# Reshaping a nanobody against a DUF4783 protein

The starting design is a nanobody that lies across the β-strands of a DUF4783 domain-containing protein from the Bacteroidota/Chlorobiota group.

Target sequence: MKTSLNIFLLVVLFFGAMSQSYAQDKFEDEPQVIFNKIESGIKEFDVNRFSDYFQSETFVSFINGVSGSFSSNQLFFIVQDFINSYKPISFRITKISSGPQYSFATGFYNYSYEGIKGVAKFYISLKTENGSWRISQISIN

Starting nanobody: QVQLQESGGGLVQAGGSLRLSCAASGNISSTDAMGWYRQAPGKEREFVAAIFIGDITYYADSVKGRFTISRDNAKNTVYLQMNSLKPEDTAVYYCASLDEDYWGQGTQVTVSS

This is the structural model for those sequences.
């Protein structure tokens, strides 16, 4: 009886710890992981790869004229529509600057818009929010 | 090319204030994201503050609540308002683009006790 109860308690604590650890790992991703997901998501036309990192309101400024703060749900479609129309030929981070409370990346977005090639410079910044790194701002101009 | 020129440094007593300016000229499309850095003698250069398009701002923990970064797009100028200055704020302050491709020459800030 005591052995069976102890095993049951250990199993419950183990599953509880796994569940909590899995949830925290997703929200405790370091800036480099987040920047890698943004880079791959843009290259693959898949905003889902990084949309979980949007803040409740995130500022954007895009060469198509979209500028302002948007909810995460609005921003999903704004970014998806942007990369579908300004199709990425290449997206390369050239500099990252990081500290305890900030991180930002910059680089170049080479695109094709209606068959015409162009180059935009991007800046992406991250801030901590309740102990988790989140996307605070995206500019592509 | 971008040219960056800092001004507004000087000597001030602890608790005092200074306002630094960074005027940009040339190809100003490269100035959408700007920052201030500082370097004290014998120390590595450190990030102080940044401002992005849309006036989104970032601060080093050591200056939060005391320093304010802002910009005037009509003048192509970025400012650093420094309040409640401490001797530890003594450094050469540099304006730079956040891609670190363009740097000003620096302006000295000295805070006496």
């Amino acid at each position: 009886m005591k052995t069976s109860l102890n095993i049951f308690l250990l199993v419950v604590l183990f599953f509880g710890a796994m569940s909590q650890s899995y949830a925290q790992d997703k929200f405790e991703d370091e800036p480099q992981v987040i920047f890698n997901k943004i880079e791959s998501g843009i290259k693959e036309f898949d905003v889902n790869r990084f949309s979980d990192y949007f803040q409740s309101e995130t500022f954007v400024s895009f060469i198509n004229g979209v500028s302002g703060s948007f909810s995460s749900n609005q921003l999903f479609f704004i970014v998806q529509d942007f990369i579908n129309s300004y199709k990425p030929i290449s997206f390369r981070i050239t500099k990252i600057s990081s500290g305890p409370q900030y991180s930002f990346a910059t680089g170049f977005y080479n695109y094709s818009y209606e068959g015409i090639k162009g180059v935009a410079k991007f800046y992406i910044s991250l801030k901590t929010e309740n102990g988790s790194w989140r996307i605070s701002q995206i500019s592509i101009n | 090319q971008v040219q960056l020129q800092e001004s507004g440094g000087g000597l001030v007593q602890a608790g005092g204030s200074l306002r630094l300016s960074c005027a940009a000229s040339g190809n100003i499309s490269s100035t959408d994201a700007m920052g201030w850095y500082r370097q004290a003698p014998g120390k590595e250069r450190e990030f102080v503050a940044a401002i992005f398009i849309g006036d989104i701002t970032y601060y080093a923990d050591s200056v939060k609540g005391r320093f304010t970064i802002s910009r005037d797009n009509a003048k192509n100028t970025v400012y650093l308002q420094m309040n409640s200055l401490k001797p530890e704020d003594t450094a050469v302050y540099y304006c730079a683009s956040l891609d670190e491709d363009y740097w000003g020459q620096g302006t000295q800030v000295t805070v006496s006790s």

Residues are numbered sequentially along each chain, without an antibody numbering scheme. The nanobody's CDR2 loop makes much of the contact, with Phe52 and Tyr58 against a patch that includes the target's Tyr102, Phe104 and Tyr123. Framework residue Phe47 and CDR1's Ala33 also meet this patch, while CDR3 reaches the target's Lys95 and Lys121.

All structures and binding effects here are model predictions, so experiments might show something different. Each variant carries replacements in the nanobody and is compared with the template, the best design up to that point.

## p.Phe52Ile + p.Ile53Leu + p.Leu98Met

Phe52 rests on the target's Phe104, Tyr123, Ser125 and Gln137, Ile53 on its Ser61, and Leu98 on its Phe104. With all three replaced, predicted binding is sharply reduced, and no reliable pose emerges. The new side chains are still hydrophobic, so shape may matter, particularly the flat ring lost at 52.

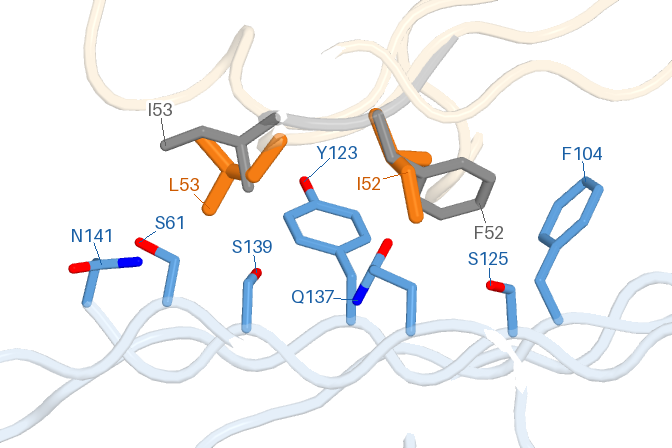
Close-up of p.Phe52Ile + p.Ile53Leu laid onto the template's pose near target Ser61, Phe104 and Tyr123, with old side chains gray, new ones orange and target residues blue. The close-ups each come from a single predicted structure, whose polar contacts are dashed; the text goes by what most predictions agree on, which may be fewer bonds.

## p.Phe52His + p.Leu98Ile + p.Glu100Arg

Here the contacts of Phe52 and Leu98 with target Phe104 are altered along with Glu100, which grazes target Lys95. The modelled interface deteriorates badly, leaving the nanobody's position uncertain. Histidine is smaller and more polar than phenylalanine, and arginine brings positive charge near a lysine. Either could contribute.

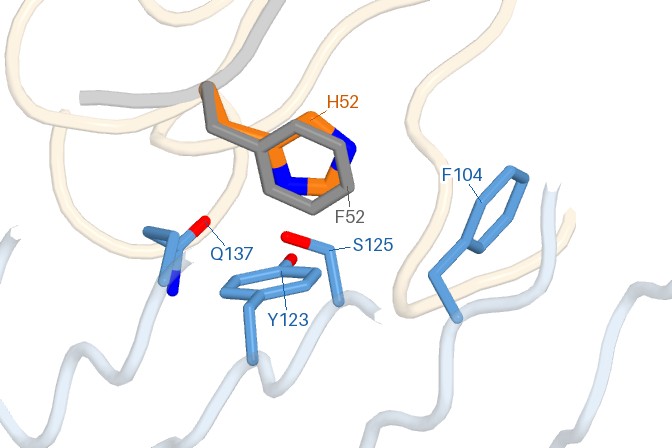
p.Phe52His laid onto the template's pose beside target Phe104, Tyr123, Ser125 and Gln137.

## p.Ile56Tyr + p.Leu98Trp + p.Asp99Trp

Ile56 touches the target's Phe59 and Gln137, and Leu98 its Phe104. Asp99 forms a salt bridge with target Lys121 and a backbone hydrogen bond with Lys95. Computed binding goes down steeply, with no dependable pose. Three bulky rings may be hard to accommodate, and tryptophan cannot supply the charge that paired with the lysine.

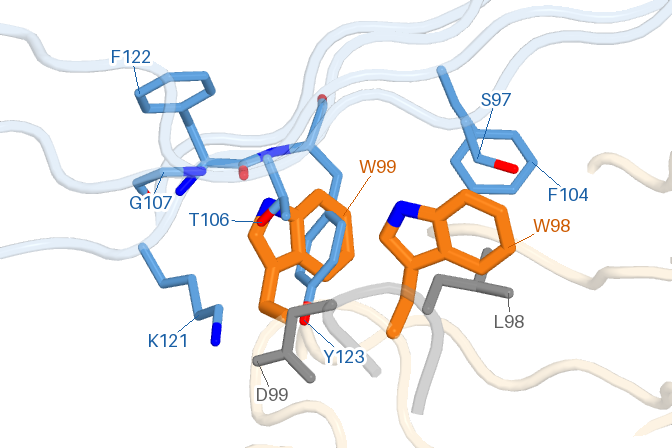
p.Leu98Trp + p.Asp99Trp laid onto the template's pose near target Phe104, Thr106, Lys121 and Tyr123.

## p.Phe52Lys

This replacement alone removes the ring lying against target Phe104 and Tyr123. The modelled interaction gets much weaker, and the complex has no settled arrangement. This time the loss belongs to position 52. A flexible, charged side chain is probably a poor match for aromatic neighbours that shield it from water.

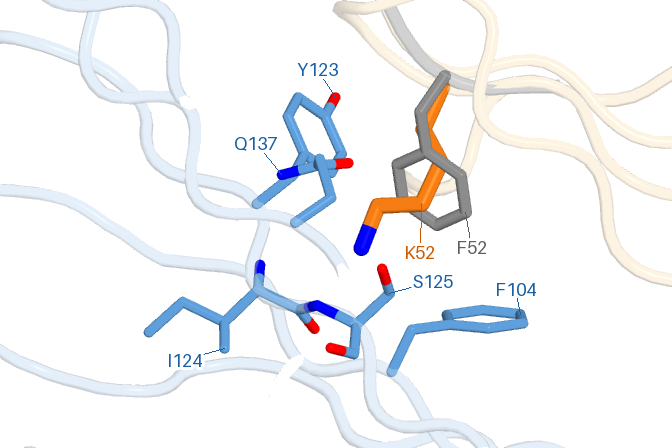
p.Phe52Lys laid onto the template's pose beside target Phe104, Tyr123, Ser125 and Gln137.

## p.Phe52Asn + p.Ile53Val + p.Thr57Ser

Three CDR2 residues shrink: Phe52 on the aromatic patch, Ile53 on target Ser61, and Thr57, which has no consistent partner. Predicted binding is greatly reduced, and the placement becomes unreliable. Small, polar asparagine is a plausible cause, since it offers little surface to the target's rings, though its effect is not isolated.

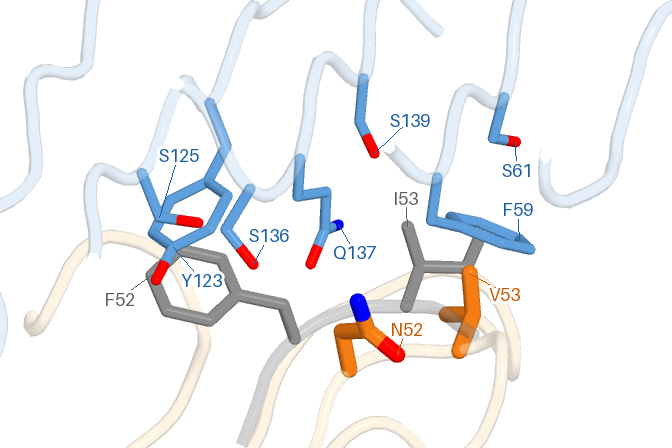
p.Phe52Asn + p.Ile53Val among target Phe59, Ser61, Tyr123 and Gln137.

## p.Ile56Gln + p.Tyr58His + p.Leu98Ala

Tyr58 lies against the target's Tyr102, Ser125 and Lys127 and hydrogen-bonds to its Ser125 and Ser136. Ile56 and Leu98 meet target Phe59 and Phe104, respectively. Computed binding drops a long way, and no convincing pose remains. Each replacement removes nonpolar surface, so the losses may add up.

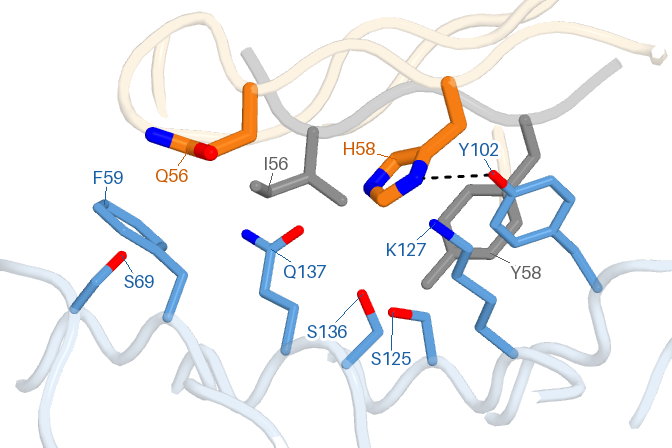
p.Ile56Gln + p.Tyr58His near target Phe59, Tyr102, Ser125 and Lys127.

## p.Thr57Val

Thr57 makes no lasting contact with the target, and valine swaps its hydroxyl for a methyl. The modelled interaction gets weaker. Val57 finds no partner either, while the nanobody's Asp99 stops packing against target Lys121. The local contacts do not explain this, though an effect on the loop's shape is possible.

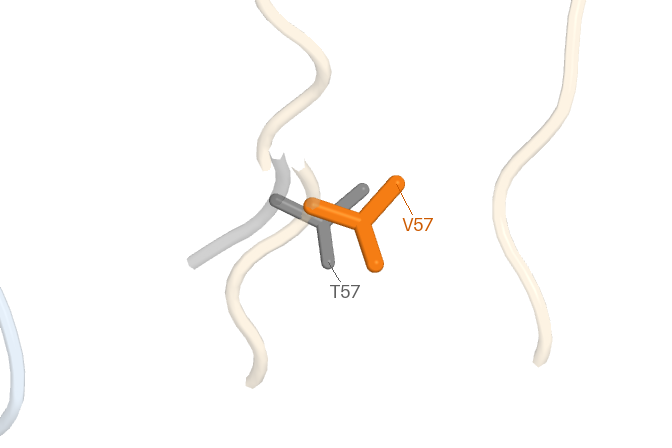
p.Thr57Val, with no target residue close enough to be drawn.

## p.Ala33Pro + p.Ile53Val + p.Ile56Phe

In the template, Ala33 meets the target's Tyr123, Ile53 its Ser61, and Ile56 its Phe59 and Gln137. Predicted binding is essentially unchanged. Pro33 stays on Tyr123, and Val53 reaches both Phe59 and Ser61. Phe56 keeps Phe59 but loses Gln137, and Asp99 no longer packs on target Lys121. Gains and losses may cancel, and the starting design remains the template.

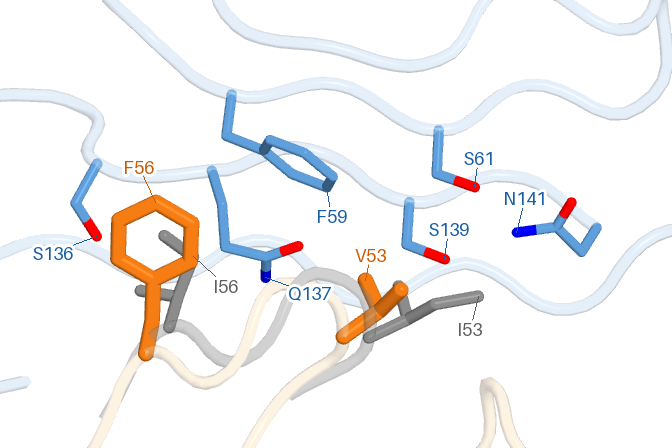
p.Ile53Val + p.Ile56Phe beside target Phe59, Ser61 and Gln137.

## p.Phe52Tyr + p.Ile53Phe + p.Asp99Glu

Phe52 gains a hydroxyl at the aromatic patch, Ile53 becomes a ring by target Ser61, and Asp99, the partner of target Lys121, lengthens. The modelled interface deteriorates severely, without a trustworthy pose. Keeping a ring at 52 and an acid at 99 is not sufficient here. The hydroxyl or the bulk at 53 might fit poorly, but the effects cannot be separated.

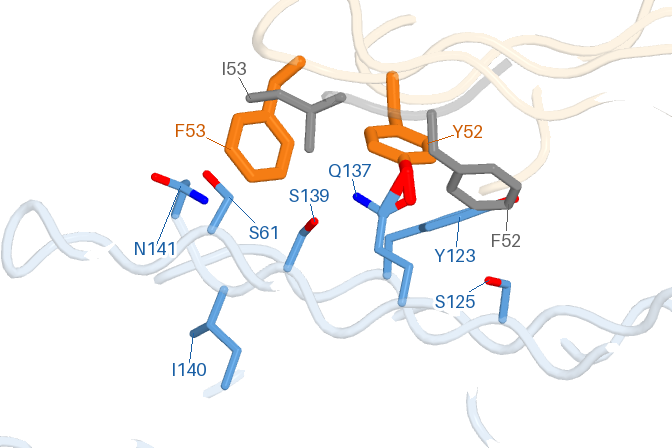
p.Phe52Tyr + p.Ile53Phe near target Ser61, Tyr123, Gln137 and Asn141.

## p.Phe52Trp + p.Ile56Val + p.Tyr58Phe

This variant enlarges the ring on target Phe104 and Tyr123, trims the side chain on target Phe59, and removes the hydroxyl from Tyr58, which hydrogen-bonds to target Ser125 and Ser136. Predicted binding is greatly improved, and this becomes the template.

The nanobody shifts on the target. Trp52 lies on Phe104 and Tyr123, Phe58 nestles among Tyr102, Phe104, Ser125, Ser136 and Gln137, and Val56 only brushes the surface. The nanobody's Ile53 moves onto target Lys121 and Tyr123. Its Asp32 gains a salt bridge to Lys121, while Asp99 keeps its own but loses the packing. The two rings probably suit the aromatic patch better, although the credit belongs to the combination.

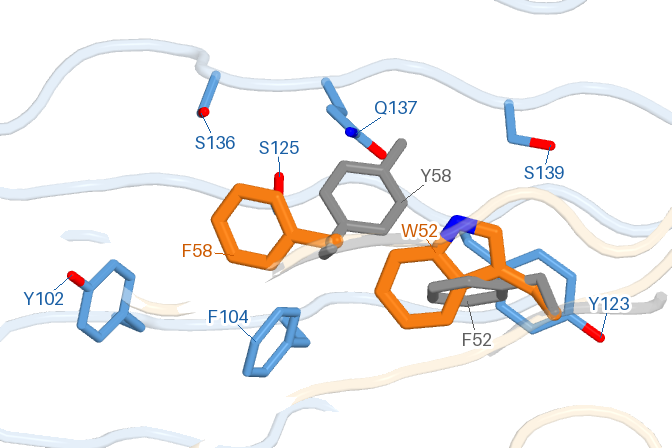
p.Phe52Trp + p.Tyr58Phe, with the old nanobody laid onto the new pose, near target Tyr102, Phe104, Tyr123 and Gln137.

## p.Thr31Leu + p.Ile53Leu + p.Asp99Glu

Thr31 has no regular partner, Ile53 now rests on target Lys121 and Tyr123, and Asp99 pairs with that lysine. Computed binding goes up, and all three replacements are carried forward.

Leu53 keeps those contacts and adds packing and a backbone hydrogen bond with target Asn141. Glu99 retains the salt bridge, while also packing against and hydrogen-bonding to Tyr123. Leu31 stays uninvolved, but neighbouring Ser30 gains a hydrogen bond to Lys121. Extra reach at 53 and 99 may help. Both replacements appeared earlier in variants that fared poorly, so their value probably depends on the pose and the accompanying changes.

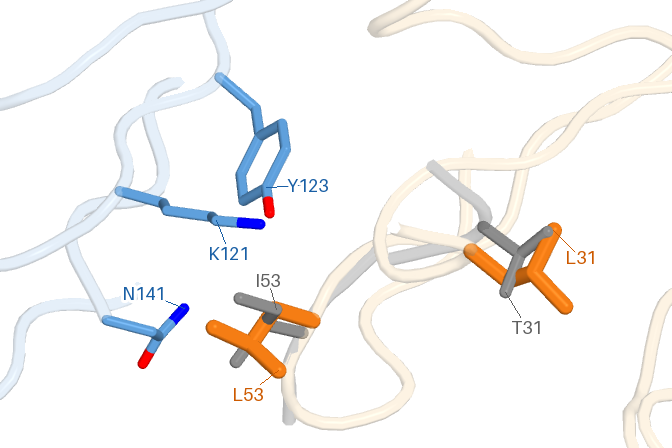
p.Thr31Leu + p.Ile53Leu with target Lys121, Tyr123 and Asn141.

## p.Ser30Asn

Ser30 in CDR1 hydrogen-bonds to target Lys121. With asparagine in its place, the modelled interaction gets stronger, and the template is updated. Asn30 only skims the lysine. The nanobody's Asp101 gains packing against target Lys95, but Glu99 loses its packing on Tyr123, and the backbone hydrogen bonds from Leu98 and Glu100 to target Thr106 and Lys95 disappear. These contacts offer no clear explanation for the gain.

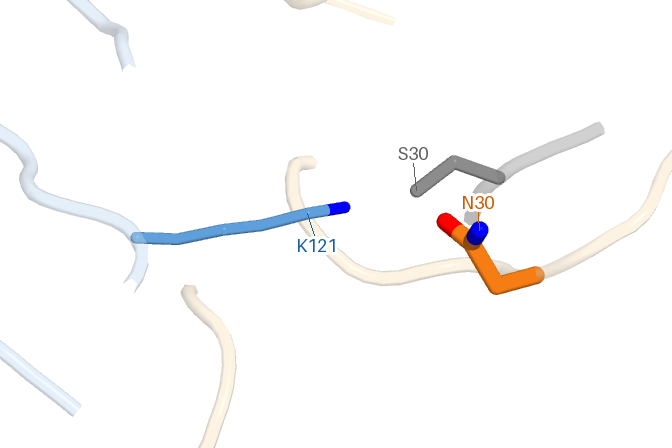
p.Ser30Asn beside target Lys121.

## p.Phe58Gln + p.Leu98Val + p.Asp101Tyr

Phe58 sits against the target's Tyr102 and Phe104, Leu98 lightly touches its Lys95, Ser97 and Phe104, and Asp101 forms a salt bridge with its Lys95. Predicted binding is heavily reduced, with no credible pose. Giving up both a well-packed ring and a charge pair is the likely cost.

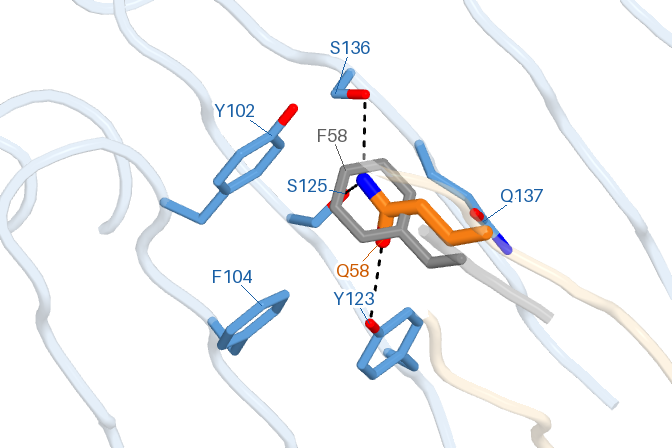
p.Phe58Gln among target Tyr102, Phe104, Ser125 and Gln137.

## p.Phe58Val

Only Phe58 changes, taking away the ring that spans the target's Tyr102, Phe104, Ser125, Ser136 and Gln137. Computed binding goes down. Val58 reaches just Gln137, and the hydrogen bonds from Trp52 to target Gln137 and from Leu53's backbone to target Asn141 are lost. Valine seems too short to cover this site, and the ring may also steady the rest of CDR2.

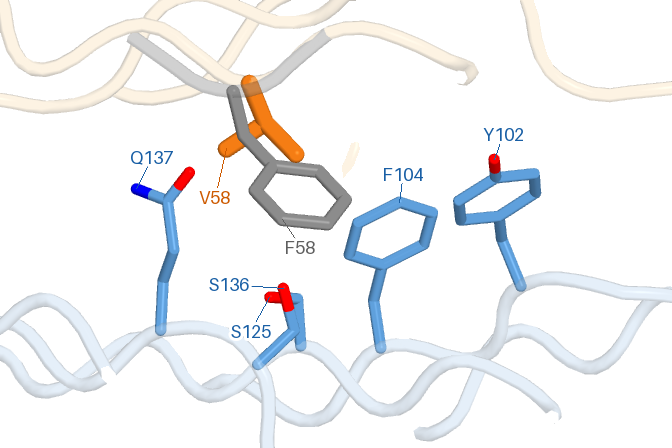
p.Phe58Val near target Tyr102, Phe104, Ser125, Ser136 and Gln137.

## p.Trp52Gln + p.Phe58Leu + p.Glu99Phe

Trp52 and Phe58 cover the aromatic patch, while Glu99 bonds with target Lys121 and Tyr123. The modelled interface deteriorates markedly.

The pose shifts, with Gln52 hydrogen-bonding to target Tyr123 and Ser125, Leu58 touching Phe104 and Lys127, and Phe99 spreading across a region that includes Lys95, Phe104 and Thr106. New backbone hydrogen bonds form, but Phe47 leaves target Phe104, and Leu53 leaves Lys121 and Tyr123. The fresh contacts apparently cannot make up for the lost rings and salt bridge.

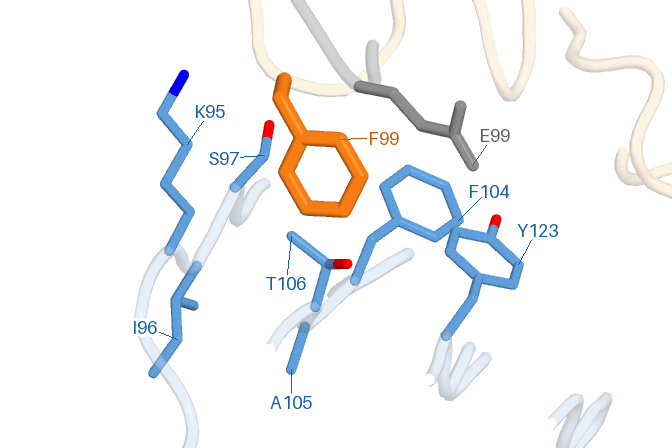
p.Glu99Phe, with the old nanobody laid onto the new pose, near target Lys95, Phe104, Thr106 and Tyr123.

## p.Leu31Thr + p.Trp52Phe + p.Val56Phe

Leu31, which has no steady partner, and Trp52, which packs on the patch and hydrogen-bonds to target Gln137, revert to their starting identities. Val56, in light contact around target Phe59, grows a ring. The modelled interaction gets far weaker.

Phe52 still meets target Phe104 and Tyr123 but cannot donate tryptophan's hydrogen bond. Phe56 settles on target Phe59 and Ser61, and Glu99 regains packing on Tyr123. However, Leu53 loses its bond to target Asn141, and Asp101 its packing on Lys95. The result fits a preference for tryptophan at 52, though the bulk at 56 or the reversion at 31 could also matter.

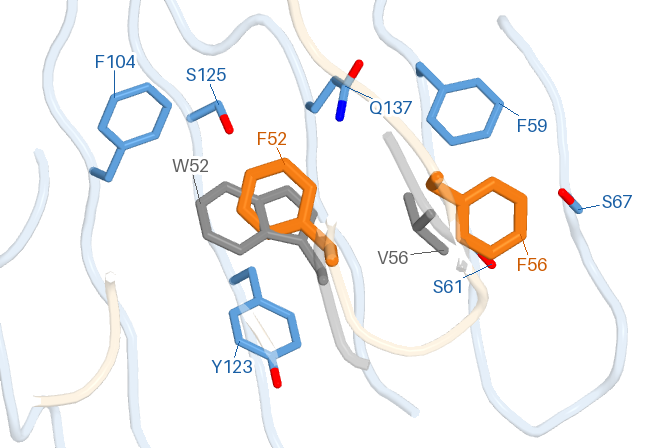
p.Trp52Phe + p.Val56Phe near target Phe59, Ser61, Phe104, Tyr123 and Gln137.

## p.Leu53Val

Leu53 lies against the target's Lys121, Tyr123 and Asn141, with a backbone hydrogen bond to the asparagine. Predicted binding is about the same with valine, and the template keeps leucine. Val53 touches the same residues without the hydrogen bond, suggesting that neither this bond nor leucine's extra length is essential.

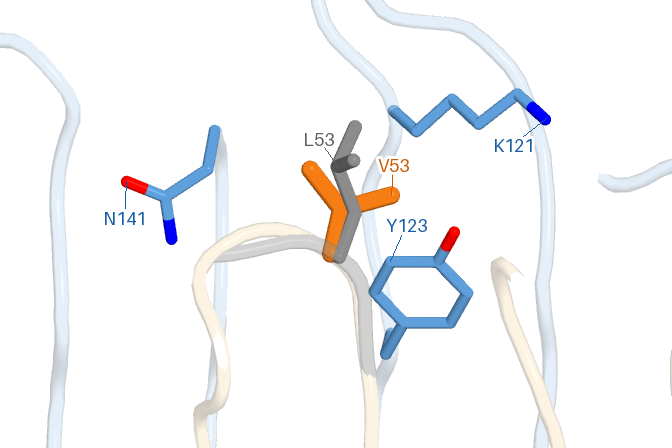
p.Leu53Val against target Lys121, Tyr123 and Asn141.

## The best design

The best design overall carries p.Ser30Asn + p.Thr31Leu + p.Phe52Trp + p.Ile53Leu + p.Ile56Val + p.Tyr58Phe + p.Asp99Glu. Its predicted binding is greatly improved over the start, and its interface is modelled with confidence.

Final nanobody: QVQLQESGGGLVQAGGSLRLSCAASGNISNLDAMGWYRQAPGKEREFVAAIWLGDVTFYADSVKGRFTISRDNAKNTVYLQMNSLKPEDTAVYYCASLEEDYWGQGTQVTVSS

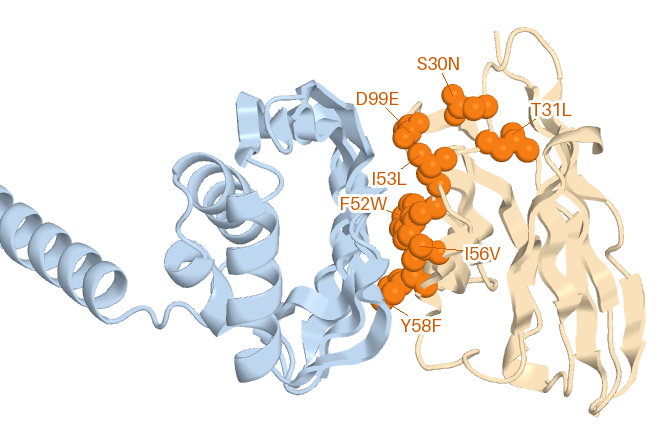
The whole final complex, with the target pale blue, the nanobody pale orange and side chains that differ from the start as orange spheres.

## What this target wants from a binder

The predictions favor large aromatic side chains over the target's Tyr102, Phe104 and Tyr123. The nanobody's Trp52 and Phe58 carry this core, supported by Ala33, Phe47 and Ala60. Target Gln137 adds hydrogen bonds with Trp52 and the backbone of Thr57. At 53, a modest aliphatic side chain suffices, with leucine and valine performing alike.

Around the core, the favored design meets the target's lysines with acids: Asp32 and Glu99 for Lys121, Asp101 for Lys95, and Asp61 for Lys127. Asparagine at 30 is preferred over serine, for reasons that remain unclear.

The clearest things to avoid, each tested alone, are lysine at 52 and valine at 57 or 58. Variants with other smaller or polar residues at 52 or 58, or with rings replacing the CDR3 acids, also have much weaker predicted binding, though those replacements always came with others.